# Reading a nanobody interface on a DivIVA domain-containing protein

The surface this nanobody covers combines one face of a helix, a proline-containing loop and short strands, mixing hydrophobic patches with charged side chains. It belongs to a DivIVA domain-containing protein from Streptomycetaceae. All structures and binding effects described here are computed, not measured.

Target sequence: MADDFRGFEIARRGYDRAQVDDYLARLSTGTPHGTPPVFDIVRRGYDRTQVDARIAQLLNGGAGR

Starting nanobody: EVQLVESGGGLVQAGDSLRLSCTASGRTLSTRNVAWFRQAPGKEREFVSVILGLFNATDYADSVRGRFSISADSAKNTVYLQMNSLKPEDTAVYYCAVDELSPFVLVRSEDGYDHWGQGTQVTVSS

Co-folded model of the target and the binder:
């Protein structure tokens, strides 16, 4: 799963990259919880729209598979 | 452009309850982070609570957990903050804010919010 994904753009007010990476790694191990994650907003973080779209794919793909 | 209007503030005594309302126009709240922040005199604005209605997911600052409850009424495009067991430390201007970007992530940072209401004063006397 992580190997198929090719990163996020960096934004001025984006999500903390370590928090996103940790969360997505946990999802790839097949232990997702039903609650949304909490990420800090930081300077030069991951683009929020791209991160949310990726989360949607993973949650819906997991649910719809 | 979204417009947010807070209401329900007032002067109460310690131990009382209040319910704040945040009603939006121009944007549906039910699929977005809607948060309450507060700012006491001389202090920085701090996070109080957030709801992400698509998931019915909520979070709270530790100082209010167990006393405050956030909820939404999508038909009225309104978010409520029920504040019970109020303390003088809860005295502040309470602001409603909405996040436009994060439908799948709870956002606690004020920096994640671009649209803010005018604020409503809550004063809790001892």
């Amino acid at each position: 799963m992580a190997d198929d994904f090719r990163g996020f753009e960096i934004a001025r007010r984006g999500y903390d990259r370590a928090q996103v990476d940790d969360y997505l790694a946990r999802l790839s191990t097949g232990t997702p919880h039903g609650t949304p994650p909490v990420f800090d907003i930081v300077r030069r973080g991951y683009d929020r729209t791209q991160v949310d779209a990726r989360i949607a794919q993973l949650l819906n793909g997991g649910a719809g598979r | 452009e979204v417009q947010l209007v807070e209401s329900g503030g007032g002067l109460v005594q310690a131990g009382d309850s209040l319910r704040l309302s945040c009603t939006a126009s121009g944007r549906t709240l039910s699929t977005r982070n809607v948060a309450w922040f507060r700012q006491a005199p001389g202090k920085e604005r701090e996070f109080v609570s957030v709801i992400l209605g698509l998931f019915n997911a909520t979070d709270y600052a530790d100082s209010v957990r167990g006393r405050f409850s956030i909820s939404a009424d999508s038909a009225k495009n309104t978010v409520y903050l029920q504040m019970n067991s109020l303390k003088p430390e809860d005295t502040a201007v309470y602001y409603c804010a909405v996040d436009e970007l994060s439908p799948f992530v709870l956002v606690r940072s004020e920096d994640g919010y671009d649209h803010w209401g005018q604020g409503t004063q809550v004063t809790v006397s001892s």

Numbering runs sequentially along each chain, with no antibody scheme. Mutations are always in the binder, and each candidate is compared with the parent, the best design so far.

## V107T

Q: Binder V107, in CDR3, rests against target I41. How does predicted affinity compare with the parent's if only V107T is made?

A: It is roughly unchanged, and the parent stays. Threonine hydrogen-bonds to the target's F39 backbone, while binder P103 and F104 lose contacts with target D52. Gains and losses may cancel.

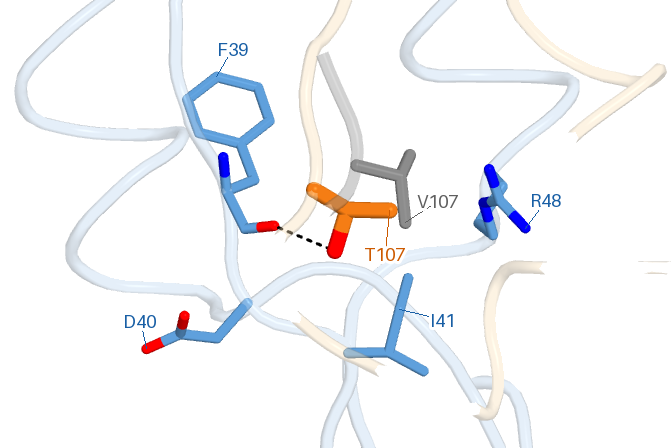
V107T beside target F39, D40, I41 and R48, with the old side chain gray, the new one orange and target residues blue. Dashes in these pictures mark polar contacts in a single prediction; the text goes by what most predictions agree on, which may be fewer bonds.

## L101F/F104G/S109P

Q: In CDR3, L101 lies against target R48, F104 against target D52, I55 and A56, and S109 against target I41. Does L101F/F104G/S109P qualify as a predicted improvement?

A: It doesn't; predicted binding falls sharply, and no reliable pose emerges. Glycine removes a side chain from the helix face and proline constrains the loop, but no single mutation can be blamed.

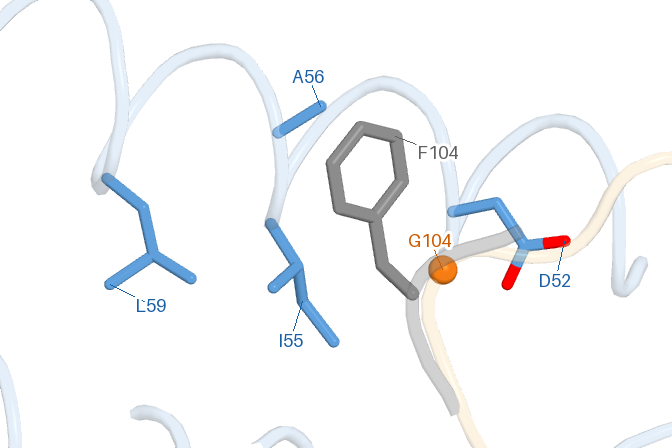
F104G near target D52, I55, A56 and L59.

## D99Q

Q: Binder D99, in CDR3, forms a salt bridge with target R48. Is modelled binding impaired by D99Q?

A: Yes, it is impaired, and the binder's placement becomes uncertain. Glutamine can hydrogen-bond but carries no charge, so losing the pairing with arginine is the likely cause.

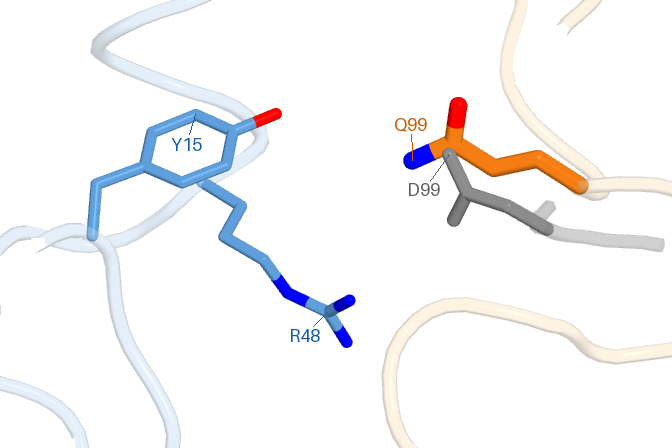
D99Q near target Y15 and R48.

## F55I

Q: Binder F55, in CDR2, sits against target P36. Is the F55I variant predicted to bind more strongly or more weakly than the parent?

A: Much more weakly, with no dependable model of the complex. Aromatic rings stack well on proline, and branched isoleucine probably cannot supply that flat face.

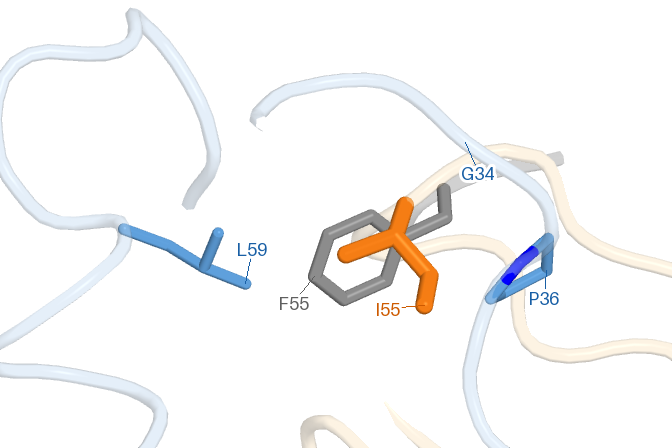
F55I near target G34, P36 and L59.

## V105L

Q: Binder V105, in CDR3, nestles among target Y15, P37 and F39. Should we expect V105L to improve binding?

A: No, expect a steep decline, with no well-defined pose. Leucine is also hydrophobic but reaches farther and branches differently, which suggests a pocket closely fitted to valine.

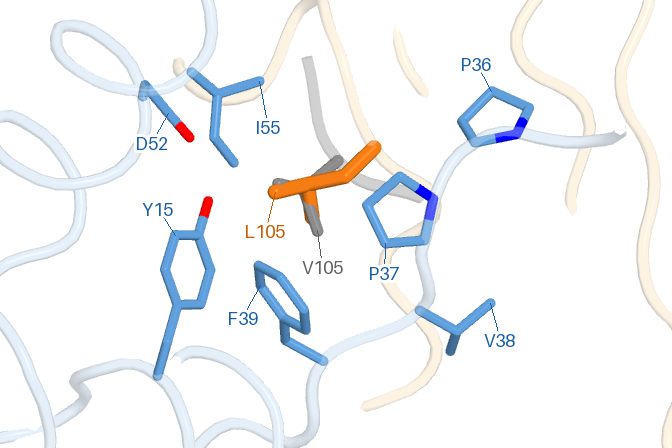
V105L among target Y15, P37, F39, D52 and I55.

## L106M

Q: Binder L106, in CDR3, touches target V38 and makes a backbone hydrogen bond with target P37. How does predicted affinity compare after L106M?

A: It is higher, and this candidate becomes the parent. M106 contacts target P36 and V38, and its backbone pairs with both P37 and F39. Binder F55 also reaches target L59. The flexible, unbranched methionine may let the two backbones settle together.

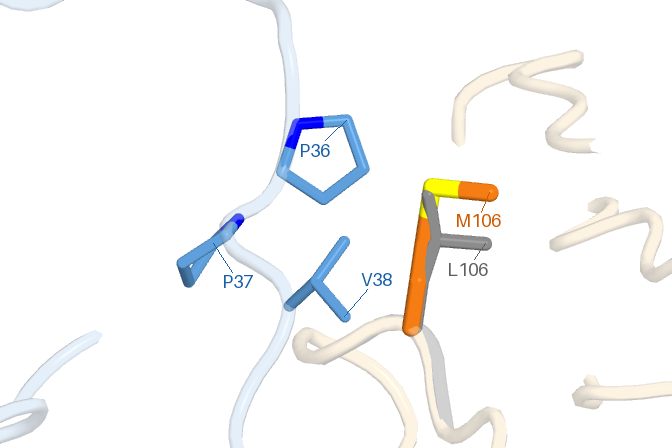
L106M beside target P36, P37 and V38.

## D59I/D99R

Q: Binder D59, in CDR2, only grazes target V38, while binder D99 pairs with target R48. Does D59I/D99R earn a place among predicted improvements?

A: It doesn't; predicted binding drops heavily, without a credible pose. Arginine at 99 would put like charges together, a plausible cause given D99Q, though D59I may contribute.

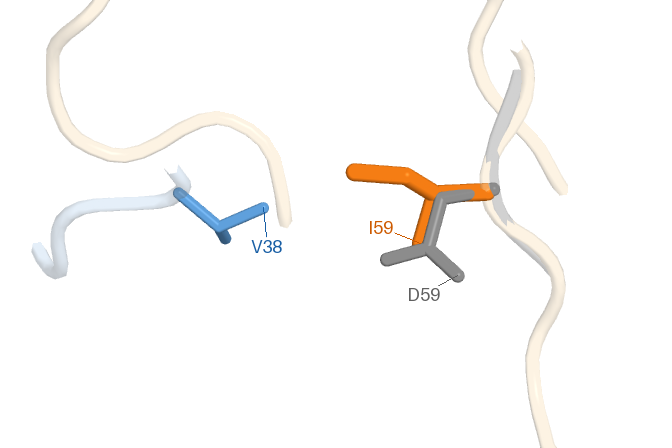
D59I near target V38, with the variant laid onto the earlier design's pose.

## P103Y/V105Q

Q: In CDR3, P103 rests on target D52, and V105 lies among target Y15, P37 and F39. Does P103Y/V105Q impair predicted binding?

A: Yes, severely, and the complex cannot be modelled with confidence. Glutamine brings a polar amide to a hydrophobic pocket, and removing proline may loosen the loop. Either could be responsible.

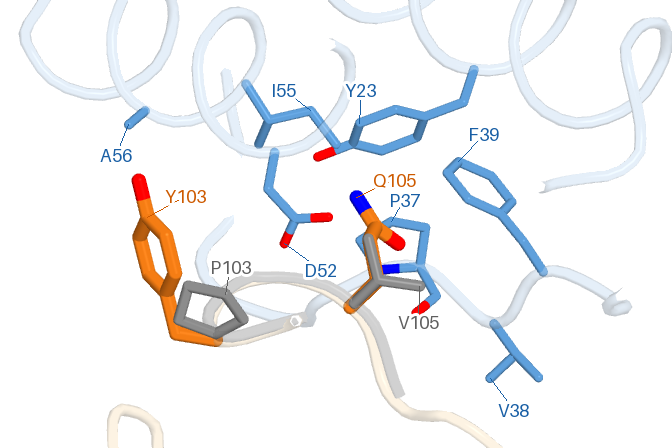
P103Y/V105Q near target P37, F39, D52 and I55, with the variant laid onto the earlier design's pose.

## L52N/V107T/D111E

Q: Binder L52, in CDR2, touches target P36. In CDR3, V107 and D111 both contact target I41, and D111 now forms a salt bridge with target R13. Is L52N/V107T/D111E a stronger or weaker binder in the model?

A: A stronger one, and all three mutations carry forward. N52 and E111 keep their predecessors' contacts, and T107 bonds to the target's F39 backbone, although binder L101 and S102 lose contacts with target R48. V107T alone made little difference earlier, so the gain may come from the other mutations or the combination.

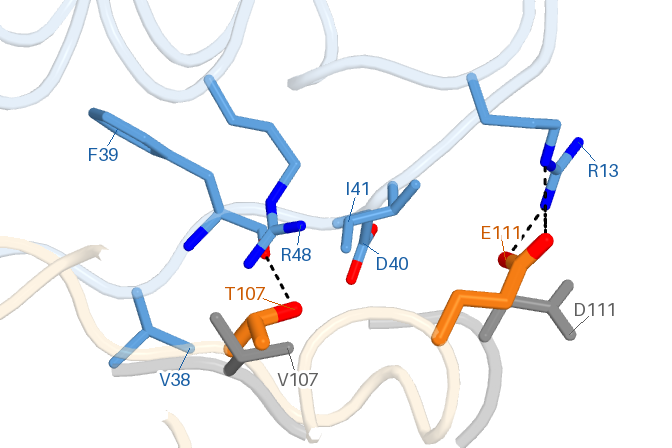
V107T and D111E near target R13, F39 and I41.

## N52K/D59N/E111Y

Q: Binder N52 touches target P36, binder D59 brushes target V38, and binder E111 pairs with target R13 and lies against I41. Should we expect improvement from N52K/D59N/E111Y?

A: No, expect a large decline. K52 and N59 keep similar contacts, but Y111 merely leans on target R13. Binder F55 loses target L59, and binder F104 its backbone bond to target D52. The missing salt bridge is a reasonable suspect, though its effect is not isolated.

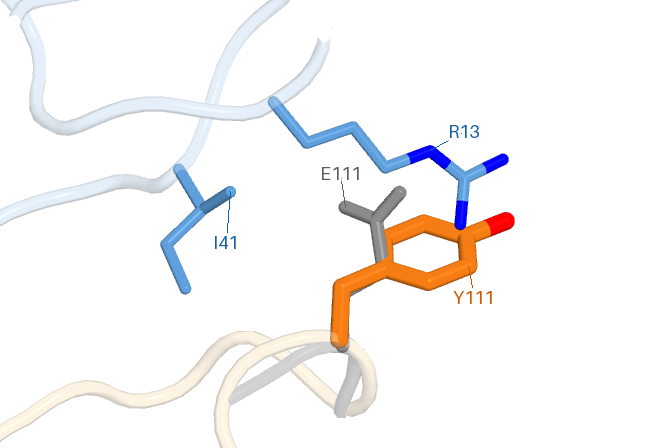
E111Y beside target R13 and I41.

## S109N

Q: Binder S109, in CDR3, touches target I41 and hydrogen-bonds to its backbone. How would predicted affinity compare with S109N?

A: It is comparable, so the parent keeps serine. Asparagine makes the same contacts, suggesting that either small polar side chain can serve here.

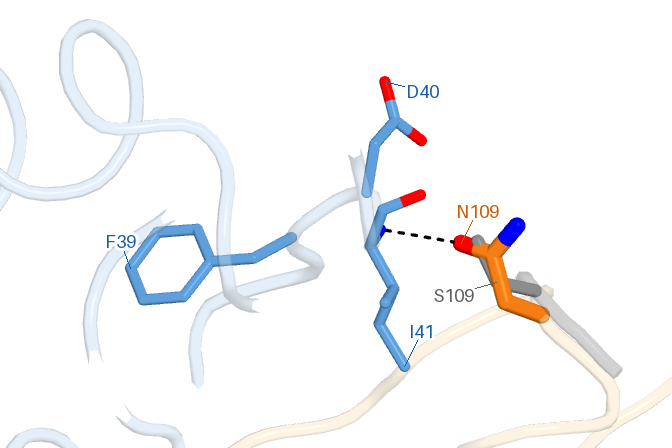
S109N beside target F39, D40 and I41.

## D59E/T107R/E111D

Q: Binder D59 skims target V38, binder T107 bonds to the target's F39 backbone, and binder E111 pairs with target R13. Does D59E/T107R/E111D qualify as a predicted gain?

A: It doesn't; predicted binding goes far down, leaving no trustworthy pose. Aspartate at 111 served in earlier parents, so suspicion leans toward the bulky, positive R107 near target R13 and R48, though the mutations cannot be separated.

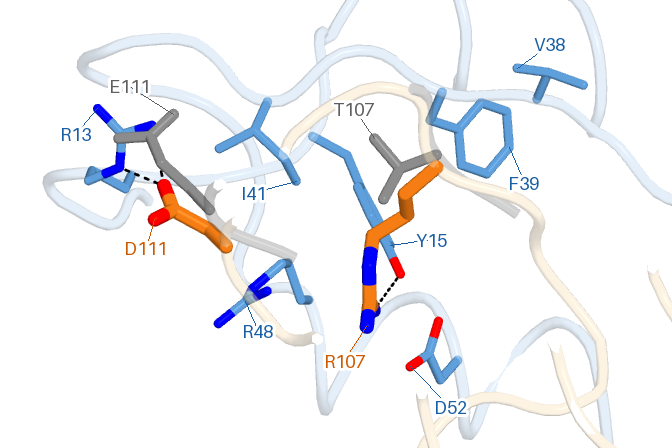
T107R and E111D near target R13, F39, I41 and R48.

## G112N

Q: Binder G112, in CDR3, makes only glancing contact with target I41 and R48. Is predicted binding impaired by G112N?

A: Yes, greatly, and the pose is unresolved. Such light contacts do not explain the loss. There may be no room for a side chain, or the loop may need a backbone shape that glycine adopts easily.

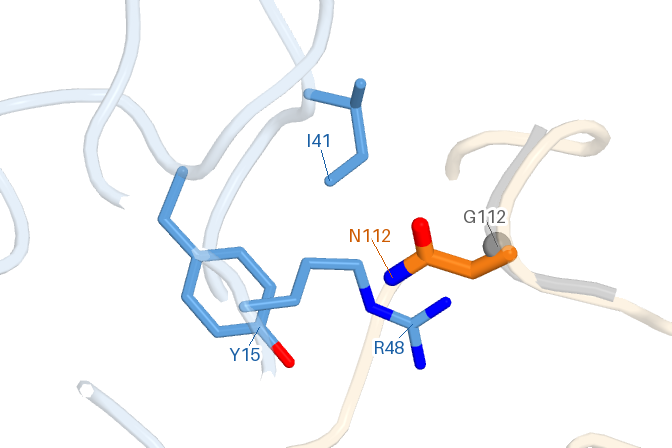
G112N near target Y15, I41 and R48.

## F55Y/F104W/G112Y

Q: Binder F55 contacts target P36 and L59, binder F104 covers target D52, I55, A56 and L59, and binder G112 skims target I41 and R48. Is F55Y/F104W/G112Y predicted to be stronger or weaker?

A: Far weaker, with no convincing placement. All three residues grow. After G112N, replacing the glycine may be explanation enough, so little can be concluded about the other two.

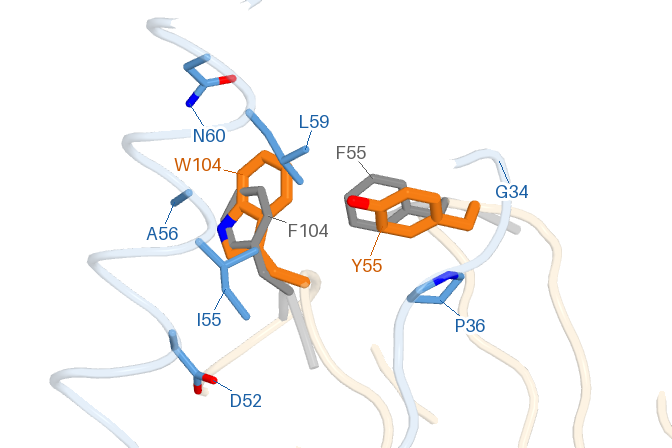
F55Y and F104W near target P36, D52, I55, A56, L59 and N60.

## G112D

Q: Binder G112 lies at the margin of target I41 and the positively charged R48. Should we expect G112D to improve binding?

A: No, expect a marked decline, with no reliable pose. A nearby arginine does not rescue the acid. Neutral and charged replacements both fare badly, pointing to space or backbone geometry as the likely constraint.

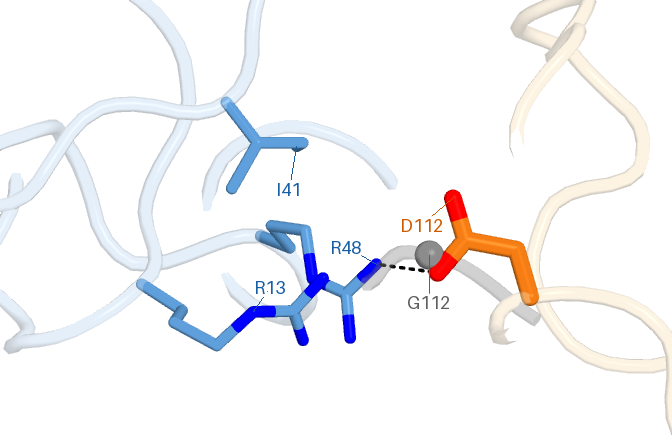
G112D near target R13, I41 and R48.

## A57Y

Q: Binder A57, in CDR2, sits against target P36. How does modelled affinity compare when A57Y is the only change?

A: It is lower, and alanine stays. Y57 touches target T35 as well as P36, and binder V105 gains a backbone bond to target D52, but binder F104 loses target I55. The ring may shift the binder on the helix, offsetting the added contact.

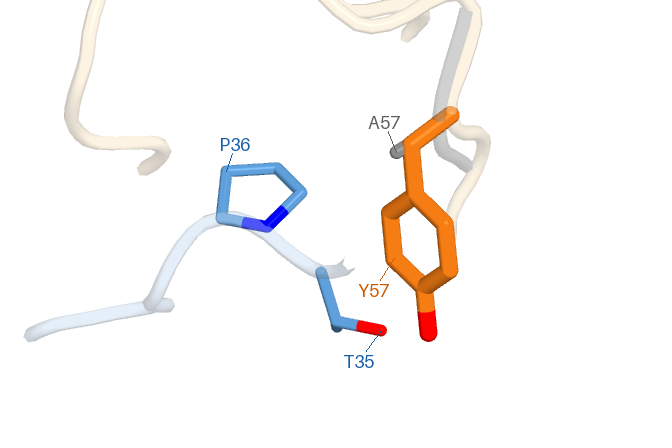
A57Y beside target T35 and P36.

## F55Y/F104V

Q: Binder F55 rests on target P36 and L59. Binder F104 covers target D52, I55, A56 and L59, with a backbone bond to D52. Does F55Y/F104V qualify as a predicted improvement?

A: It qualifies; predicted binding goes up, and both mutations are kept. Y55 preserves the ring contacts and adds a hydrogen bond to target N60. V104 retains target D52 and A56, including the backbone bond. Binder V105 now also bonds to D52 and regains target P37, and binder L101 returns to target R48, while binder E111 leaves target I41. The smaller valine may let CDR3 seat more closely, but the credit cannot be divided.

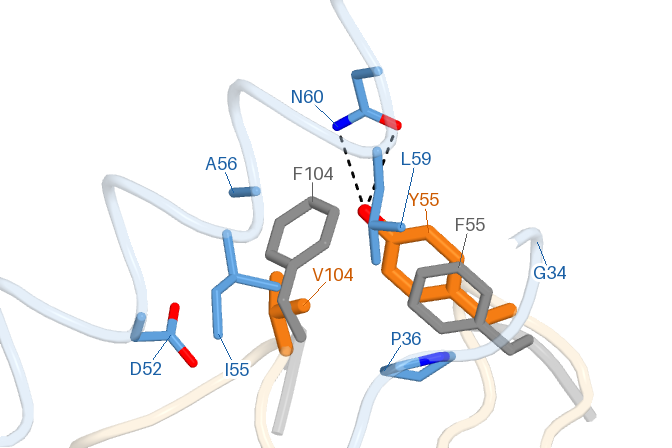
F55Y/F104V near target P36, D52, I55, A56, L59 and N60.

## The resulting design

The best design overall carries L52N/F55Y/F104V/L106M/V107T/D111E. It is predicted to bind far better than the starting nanobody, with a confidently modelled interface.

Final sequence: EVQLVESGGGLVQAGDSLRLSCTASGRTLSTRNVAWFRQAPGKEREFVSVINGLYNATDYADSVRGRFSISADSAKNTVYLQMNSLKPEDTAVYYCAVDELSPVVMTRSEEGYDHWGQGTQVTVSS

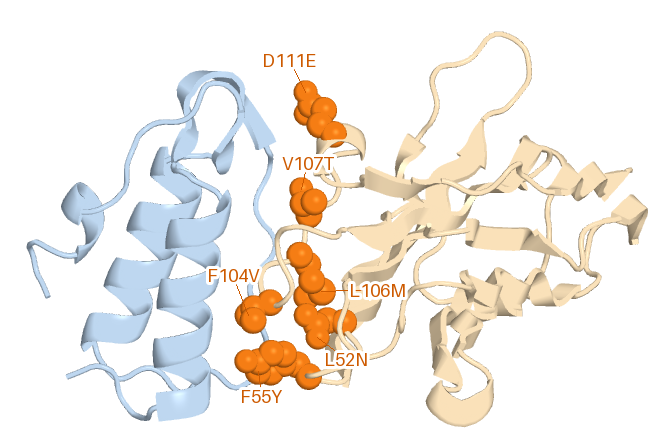
The whole final complex, with the target pale blue, the binder pale orange and side chains that differ from the start as orange spheres.

## What this target wants from a binder

The predictions favor a CDR3 that follows the target's backbone from P37 to I41. Methionine at binder position 106 appears to support that pairing, with threonine at 107 and serine or asparagine at 109 supplying hydrogen bonds. Valine at 105 suits the pocket around target Y15, P37 and F39. Binder P103 and V104 meet the helix at target D52, where 104 need not be aromatic, at least alongside Y55.

They also favor acidic side chains facing the target's arginines: aspartate at binder 99 for R48, and glutamate or aspartate at binder 111 for R13. In CDR2, the preference is for an aromatic ring at 55 against target P36 and L59, with tyrosine also reaching N60, and a small alanine at 57.

The changes to avoid, on these predictions, are removing the charge at binder 99, lengthening the side chain at 105, losing the ring at 55, adding a bulky one at 57, and replacing glycine 112, however little it seems to touch.